# Designing a minibinder against a DUF1905 domain-containing protein

The target is a DUF1905 domain-containing protein from Candidatus Saccharibacteria.

Target sequence: MAKPYTFTAEVCLFPQAGGWYYVAAPQEFTDELKPLAVRGLVAVEATVGGSSWQTSLLPMGDGSQFLALPAKVRQKEQITIGDVIEVSFVVR

Starting binder sequence: DDEERFRDLVRVLDELFEDAMRKGSPRVRRLYARFAADLVSAFLRGEDVEGVVKYFLKELAKQ

Predicted structure:
Amino acid sequence: MAKPYTFTAEVCLFPQAGGWYYVAAPQEFTDELKPLAVRGLVAVEATVGGSSWQTSLLPMGDGSQFLALPAKVRQKEQITIGDVIEVSFVVR
Amino acid sequence: DDEERFRDLVRVLDELFEDAMRKGSPRVRRLYARFAADLVSAFLRGEDVEGVVKYFLKELAKQ
């Protein structure tokens, strides 16, 4: 079983129409995640509440990564901007 | 496996585009289209995507 990563983070939205919802992964994960990245993408299975889905972490440009939150997940888990949520993921 | 990773890239792009294509201004939609093209191009060339994402986020923040 691959190592799970778990963190809490505030749900953010880029501040314009058509922006997306995301959480930033803690900077502390960067050293462990970098060798797992392929062309900067870290393939994961993410879990928030009762939702699990496959996606990739994208690089933020400051050395950390972020996870986009799909609309389906936000609707099911009743997530909105400013919420603090617990996120877990397993690198695939 | 490059095929699986490419599918993940497409999935992430779909996630990012969900609201942009419905709610974004013409400028934002064009920026996302360029971002998608640049991401796919970098990935297929075997290049790290960090620079593409960094540029996109910087441009998006200029709103």

All structures and binding effects described here are computed, and none is measured.

## The first helix and its surroundings

Step 1. Applied to the starting design, V12Q/A20T/V49D is predicted to disfavor binding. Binder Val12 rests against target Thr55, Ser56 and Leu58, whereas Gln12 hydrogen-bonds to Thr55 and the Ser56 backbone but leaves Leu58. Binder Asp49 keeps the backbone hydrogen bond to target Arg39 but loses valine's packing on Gly40 and Pro59. Binder Thr20 adds a bond to the target's Gly18 backbone, while binder Glu15 and Glu18 lose hydrogen bonds. Polar groups must shed water to enter an interface, and the new bonds may not repay that cost. The starting design remains the current lead.

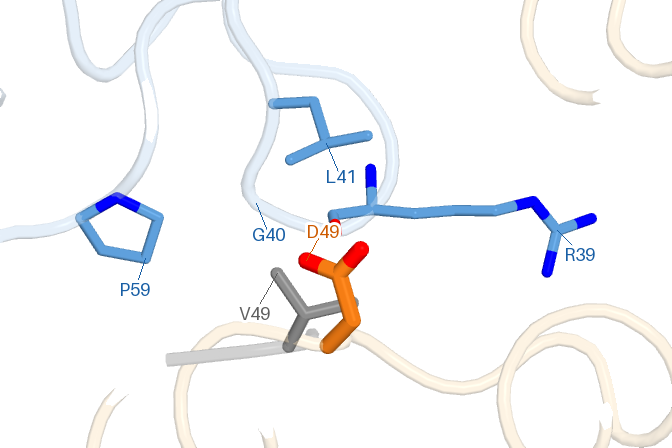
V49D beside target Arg39, Gly40, Leu41 and Pro59, with the old side chain in gray, the new one in orange and target residues in blue. The close-ups each come from a single predicted structure, whose polar contacts are dashed; a bond that most other predictions lack is treated as absent in the text.

Step 2. With D14E, predicted binding holds steady. Neither aspartate nor glutamate at this position in the binder's first helix makes a lasting target contact, and the charge is unchanged. The replacement is not kept.

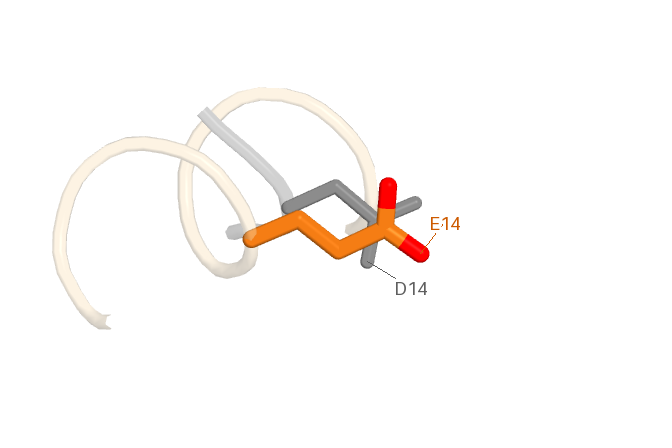
D14E, with no target residue near enough to be drawn.

Step 3. With E15I/E18S/V28Q/L60A, the modelled binder may well bind the target more avidly. Binder Ile15 gives up glutamate's hydrogen bond to target Thr55 and lies against Ala68 as well as Pro70, a nonpolar patch that plausibly suits a hydrocarbon side chain. Binder Ser18 only grazes target Ala71, where glutamate had bonded, and binder Gln28, like valine, stays at the fringe of target Gln16 and Ala17. The smaller binder Ala60 keeps target Phe14 and exchanges Gln16 and Trp20 for Pro15. No single replacement can take the credit, and all four pass into the current lead.

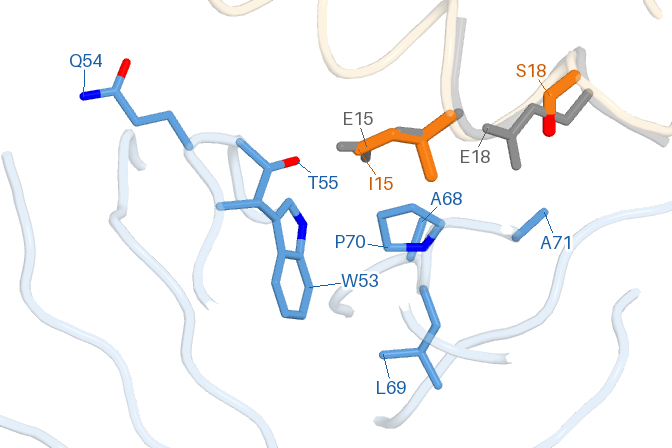
E15I/E18S near target Thr55, Ala68, Pro70 and Ala71.

Step 4. The D8L variant's affinity for the target is estimated to be far lower than that of the current lead. Asp8, in the binder's first helix, forms a salt bridge with target Arg92, which uncharged leucine cannot do. The variant cannot be placed reliably on the target, so its contacts are unknown, but this lone replacement suggests that the salt bridge is an anchor. Asp8 stays.

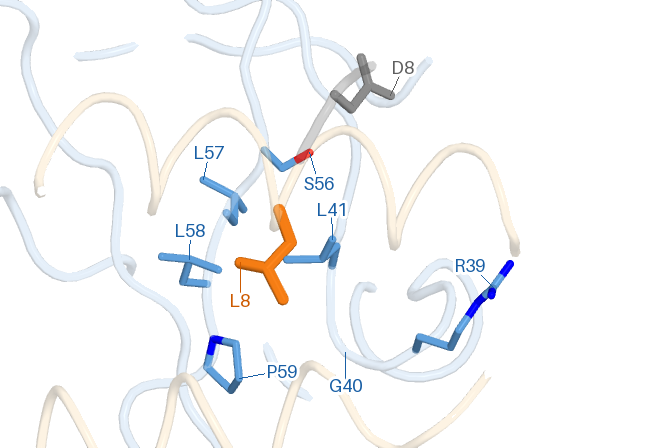
D8L overlaid on the earlier design's pose, near target Arg39, Leu41, Ser56 and Leu58.

Step 5. There is reason to expect that D8R/Q28I/F43Q makes binding to the target much weaker. Again the binding pose is uncertain. Binder Arg8 would put a positive charge where target Arg92 had an acidic partner, and binder Gln43 removes the ring that lay against target Arg39 and Leu41. Either could be costly, while binder Gln28 had little contact to lose. The set is discarded.

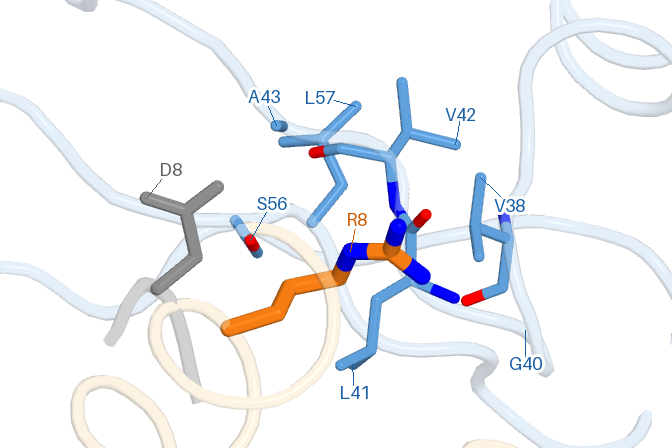
D8R overlaid on the earlier design's pose, near target Val38, Gly40, Leu41 and Ser56.

## The Trp20, Pro59 and Pro70 regions of the target

Step 6. Applied to the current lead, Q28Y/Y32G/F43I/A60Y is computed to disfavor binding strongly. Tyr32, in the binder's second helix, covers target loop residues Pro15, Gly18 and Gly19 and hydrogen-bonds to the Gly18 backbone. Glycine keeps none of this and also tends to destabilize helices. Binder Ile43 retains packing on target Arg39 but loses the backbone bond and the Leu41 contact. Binder Tyr60 reaches target Trp20, and binder Tyr28 merely brushes target Gln16. The added rings apparently cannot make up for those removed, and the lead is unchanged.

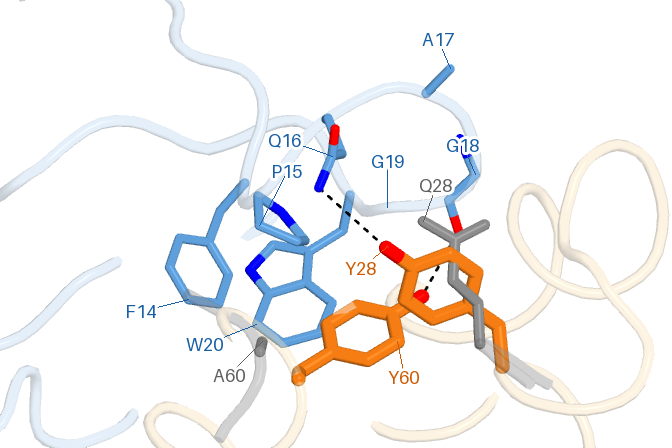
Q28Y/A60Y along the target segment from Phe14 to Trp20.

Step 7. With D2E/I15E/D48S/L57I, binding is predicted to stay about level. Binder Glu2 preserves the salt bridge to target Arg39, binder Ser48 still leans on that arginine, and binder Ile57 still meets target Phe14 and Met60. Binder Glu15 loses target Ala68 but hydrogen-bonds to Trp53 and Thr55, which may compensate in this combination. None of these replacements is adopted here.

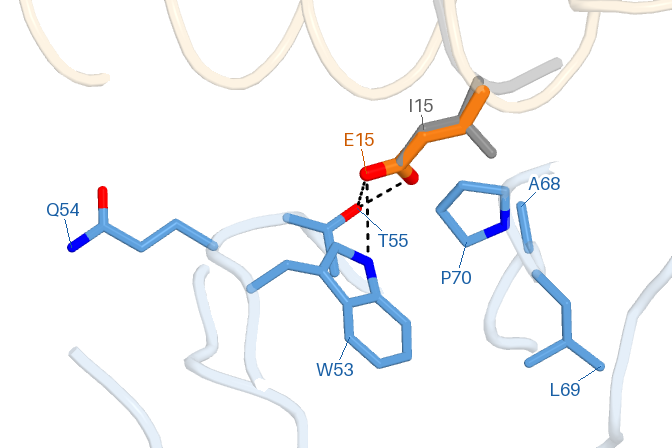
I15E among target Trp53, Thr55, Ala68 and Pro70.

Step 8. With I15E/Q28E/V49I/V53I, predictions suggest the binder may well hold the target less avidly. This time binder Glu15 touches target Pro70 without compensating hydrogen bonds, and binder Glu28 remains peripheral. In the binder's third helix, Ile49 reproduces valine's contacts, while Ile53 reaches target Leu58 in addition to Pro59. Meanwhile binder Leu16 loses target Leu58, and binder Arg11 loses its bond to target Gln54. The extra bulk may displace existing packing, although the causes cannot be separated. The variant is set aside.

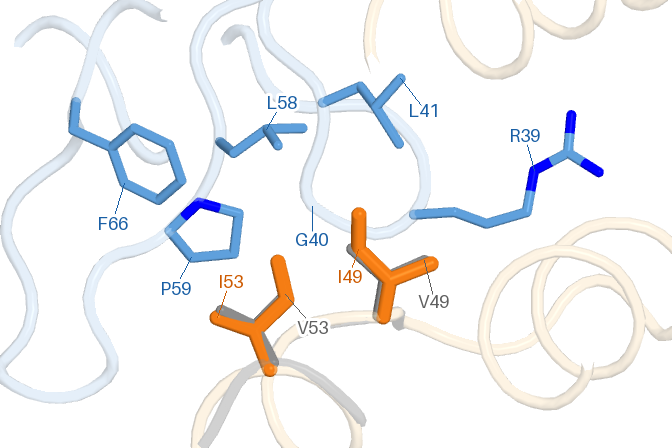
V49I/V53I facing target Arg39, Leu41, Leu58 and Pro59.

Step 9. The V12Y/E47D/D48S/L57Y variant's affinity is estimated to be far below that of the current lead. Binder Tyr12 keeps target Leu58 but trades Ser56 for Ala68, and binder Tyr57 keeps target Phe14 but trades Met60 for Phe66. Binder Leu16 again loses target Leu58. The binder's loop replacements at 47 and 48 change little around target Arg39, so crowding by the large rings is the likelier explanation. Nothing is carried forward.

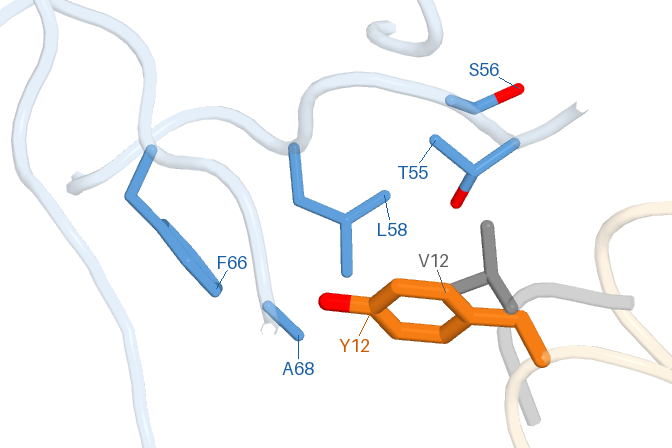
V12Y near target Ser56, Leu58, Phe66 and Ala68.

Step 10. There is reason to expect that F56Y makes binding to the target stronger. Phe56, in the binder's third helix, contacts target Phe14 and Trp20, yet Tyr56 has no persistent target contact. Its neighbor in the binder, Leu57, now reaches target Trp20. The added hydroxyl may alter local packing, but the contacts do not really explain the gain. Tyr56 joins the current lead.

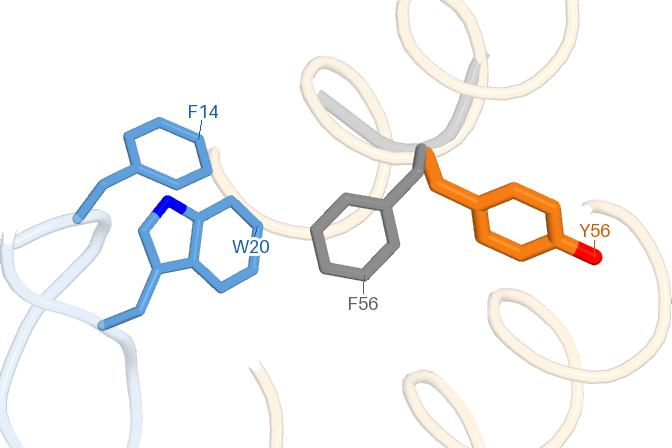
F56Y with target Phe14 and Trp20.

Step 11. Applied to the current lead, I15F/A20H/K23L is predicted to disfavor binding. Binder Ile15 sits against target Ala68, Leu69 and Pro70, whereas the larger Phe15 keeps Pro70 and otherwise meets Trp53 and Thr55. Binder His20 spreads over target Gly18, Gly19 and Trp20, but binder Phe17 loses that tryptophan and binder Leu16 loses target Leu58. Binder Leu23 gives up only a marginal contact. The new contacts seem to come at the expense of better ones, and the lead stands.

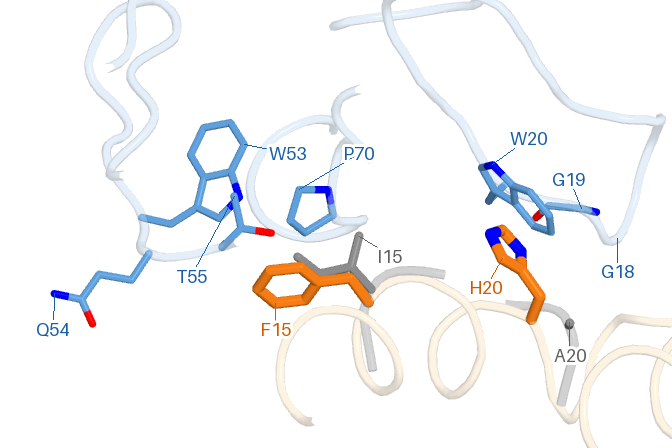
I15F/A20H near target Gly18, Trp20, Trp53, Thr55 and Pro70.

Step 12. With I15E/L16I/L57K, computed binding weakens. Binder Glu15 loses target Ala68 and Leu69, and binder Ile16 keeps target Trp20 while exchanging Leu58 for Ala68. Binder Lys57 hydrogen-bonds to the target's Met60 backbone but no longer covers Trp20. Placing charges on these nonpolar patches probably costs more than the new bond returns. These replacements are dropped.

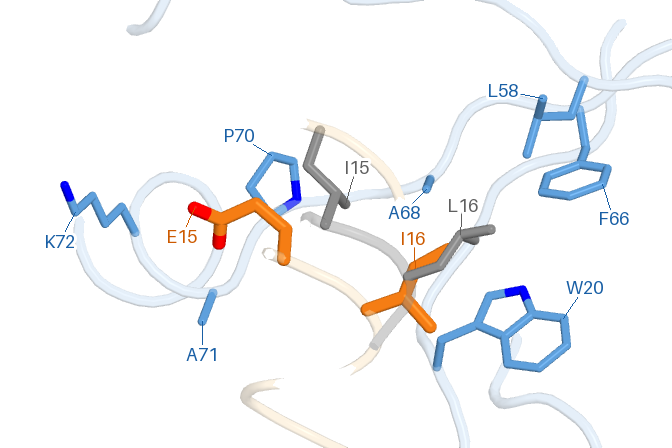
I15E/L16I beside target Trp20, Leu58, Ala68 and Pro70.

Step 13. With I15E/S18E/Q28L, the modelled binder may well bind less avidly. Binder Glu15 bonds to target Trp53 and Thr55, and binder Glu18 to the target's Ala71 backbone. In exchange, packing on target Ala68 and Leu69 disappears, binder Arg11 loses its bond to target Gln54, and binder Leu28 cannot make the bond that Gln28 now forms with the target's Ala17 backbone. Glu15 made the same bonds in the neutral step 7, so its companions or the changed lead may account for the difference. The lead is retained.

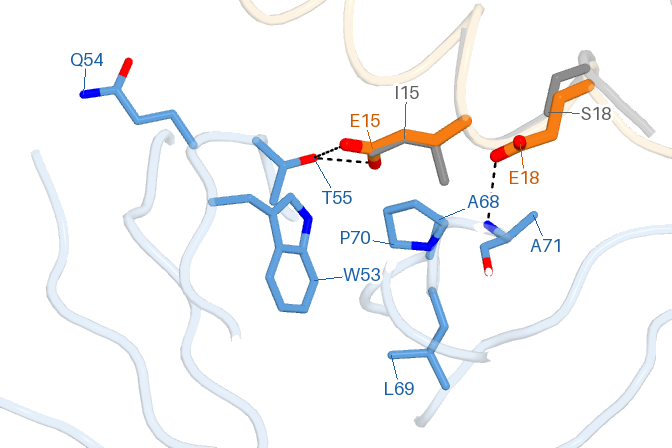
I15E/S18E near target Trp53, Thr55, Pro70 and Ala71.

## Where the first and third helices meet the target

Step 14. The D2E/L13I/L57M variant's affinity for the target is estimated to be higher than that of the current lead. Binder Glu2 maintains the salt bridge to target Arg39, and binder position 13 has no stable target contact before or after. Binder Met57 keeps target Phe14 and Trp20 while releasing Met60, and binder Leu16 gains target Phe66. Flexible methionine often fits well against aromatic rings, but these modest changes do not identify the cause. All three replacements enter the current lead.

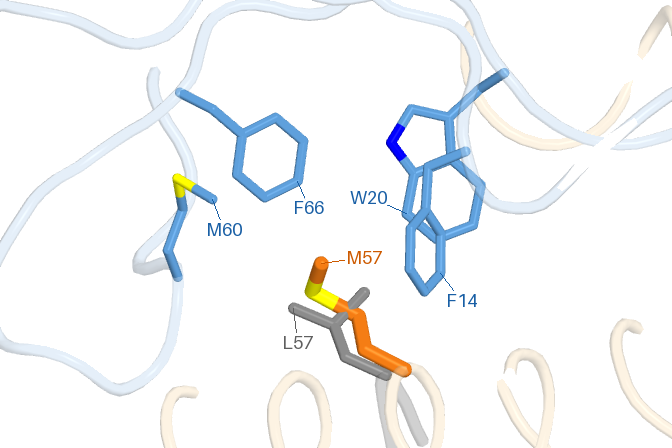
L57M among target Phe14, Trp20, Met60 and Phe66.

Step 15. There is reason to expect that V12A/I15L/A61F strengthens binding. Binder Ala12 withdraws from target Leu58, and binder Leu15 rests on target Thr55 and Pro70, leaving Ala68 to binder Leu16. Binder Ser18 now touches target Pro70 and hydrogen-bonds to the Ala71 backbone. In the binder's third helix, Phe61 lays a ring against target Phe14, which alanine scarcely reached. A better-seated first helix, the aromatic contact or both could explain the gain. This variant becomes the current lead.

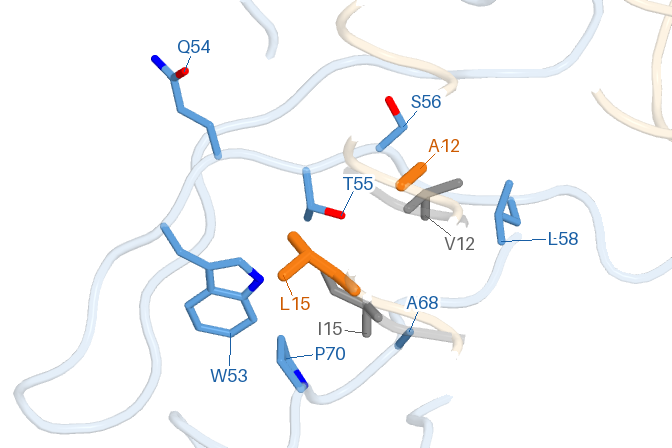
V12A/I15L facing target Thr55, Ser56, Leu58, Ala68 and Pro70.

Step 16. Applied to the current lead, F17T/F35L/V53I is expected to disfavor binding sharply. Binder Phe17 and Phe35 both press on target Trp20. Thr17 loses that contact, while Leu35 keeps it without a ring. Binder Ile53 still meets target Pro59, but the binder's first helix loses packing on target Gln54, Thr55 and Ala68. Thinner cover for the tryptophan may contribute, as may added bulk at binder position 53. None of the set is kept.

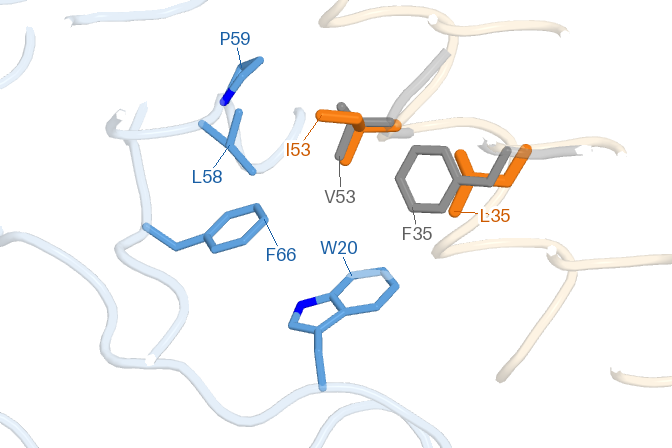
F35L/V53I near target Trp20, Leu58, Pro59 and Phe66.

Step 17. With S18E, predicted binding weakens. Both residues hydrogen-bond to the target's Ala71 backbone, but serine nestles against target Pro70, whereas glutamate lies on Ala71 itself. This isolated replacement suggests that a small, uncharged side chain fits better here, in agreement with steps 3 and 13. The binder keeps Ser18.

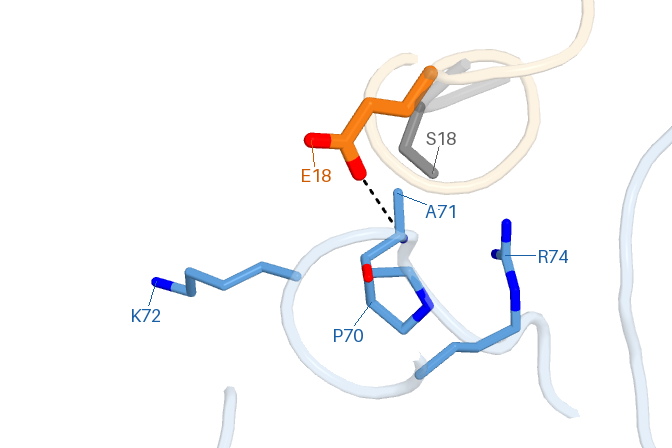
S18E beside target Pro70, Ala71, Lys72 and Arg74.

Step 18. With L16M/G46Y/M57W, the binder is predicted to bind the target far less avidly. Binder Met16 has the same partners as leucine, binder Tyr46 reaches target Arg39, and binder Trp57 adds target Tyr22, Met60 and Phe66 to methionine's contacts. However, binder Ser18 loses target Pro70 and binder Lys54 loses target Gly61. The contacts alone do not explain so large a decline, although a bulky ring at binder position 57 also accompanied the decline in step 9. The lead does not change.

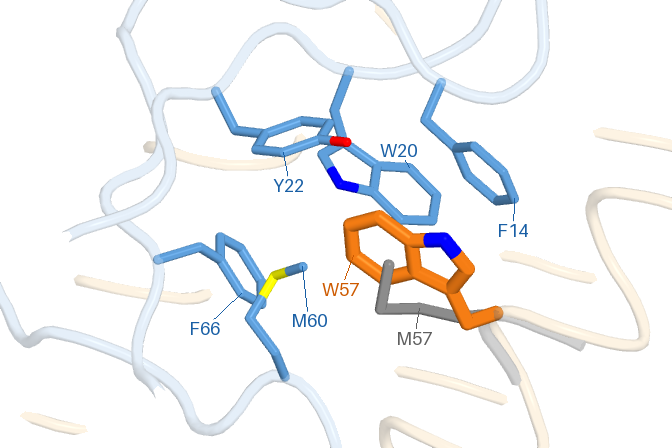
M57W among target Phe14, Trp20, Tyr22, Met60 and Phe66.

Step 19. The V53I variant's affinity is estimated to be far lower than that of the current lead. Isoleucine still contacts target Pro59, but the binder shifts on the target. New contacts form near the binder's N terminus, including a salt bridge from its Glu4 to target Arg92, while binder Leu9 and Arg11 lose their packing on target Leu41 and Gln54, respectively. The site seems to have little room for even one more carbon, which may also have contributed in steps 8 and 16. Val53 stays in the binder.

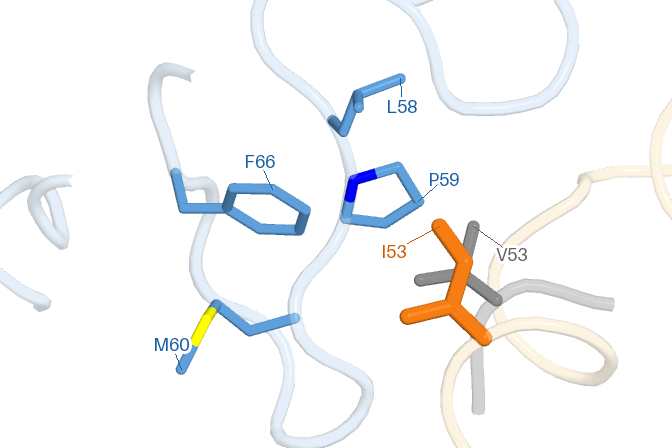
V53I against target Leu58, Pro59, Met60 and Phe66.

## The interface as a whole

The best design is the lead from step 15, which differs from the start by D2E/V12A/L13I/E15L/E18S/V28Q/F56Y/L57M/L60A/A61F. It is predicted to bind far better than the starting design, and its interface is modelled with confidence.

Final binder sequence: DEEERFRDLVRAIDLLFSDAMRKGSPRQRRLYARFAADLVSAFLRGEDVEGVVKYYMKEAFKQ

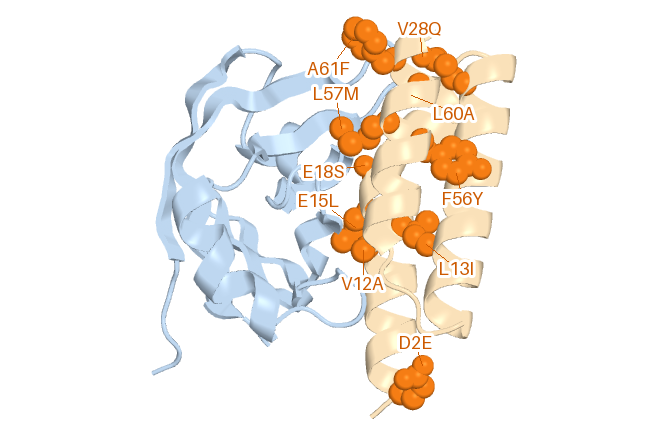
The final complex, with the target in pale blue, the binder in pale orange and side chains that differ from the start as orange spheres.

The predictions favor a closely fitted nonpolar center. Binder Leu16 spans target Trp20, Leu58, Phe66 and Ala68, while the binder's aromatic Phe17, Tyr32 and Phe35 and its flexible Met57 gather around that tryptophan. Binder Phe61 meets target Phe14, binder Phe43 and Val49 hold target Arg39 and Leu41, and binder position 53 does better with valine than isoleucine against target Pro59. Leucine or isoleucine appears to suit binder position 15, beside target Pro70, though that evidence comes from combined replacements. Tyrosine is favored over phenylalanine at binder position 56, for reasons that remain unclear.

Around this center, the predictions favor specific polar partners, most clearly binder Asp8 for target Arg92 and a small Ser18 by the target's Ala71 backbone. The best design also pairs its Glu2 and Asp19 with target Arg39 and Arg74, and its Gln28 and Tyr32 with the target backbone at Ala17 and Gly18.

The clearest changes to avoid in the binder are loss of the acid at 8, glutamate at 18 and isoleucine at 53. Less directly, the predictions argue against large rings at 12, 15 and 57, charges at 49 and 57, and removal of the rings at 17, 32, 35 and 43. On this target, they favor preserving the fit of the helices over simply adding contacts.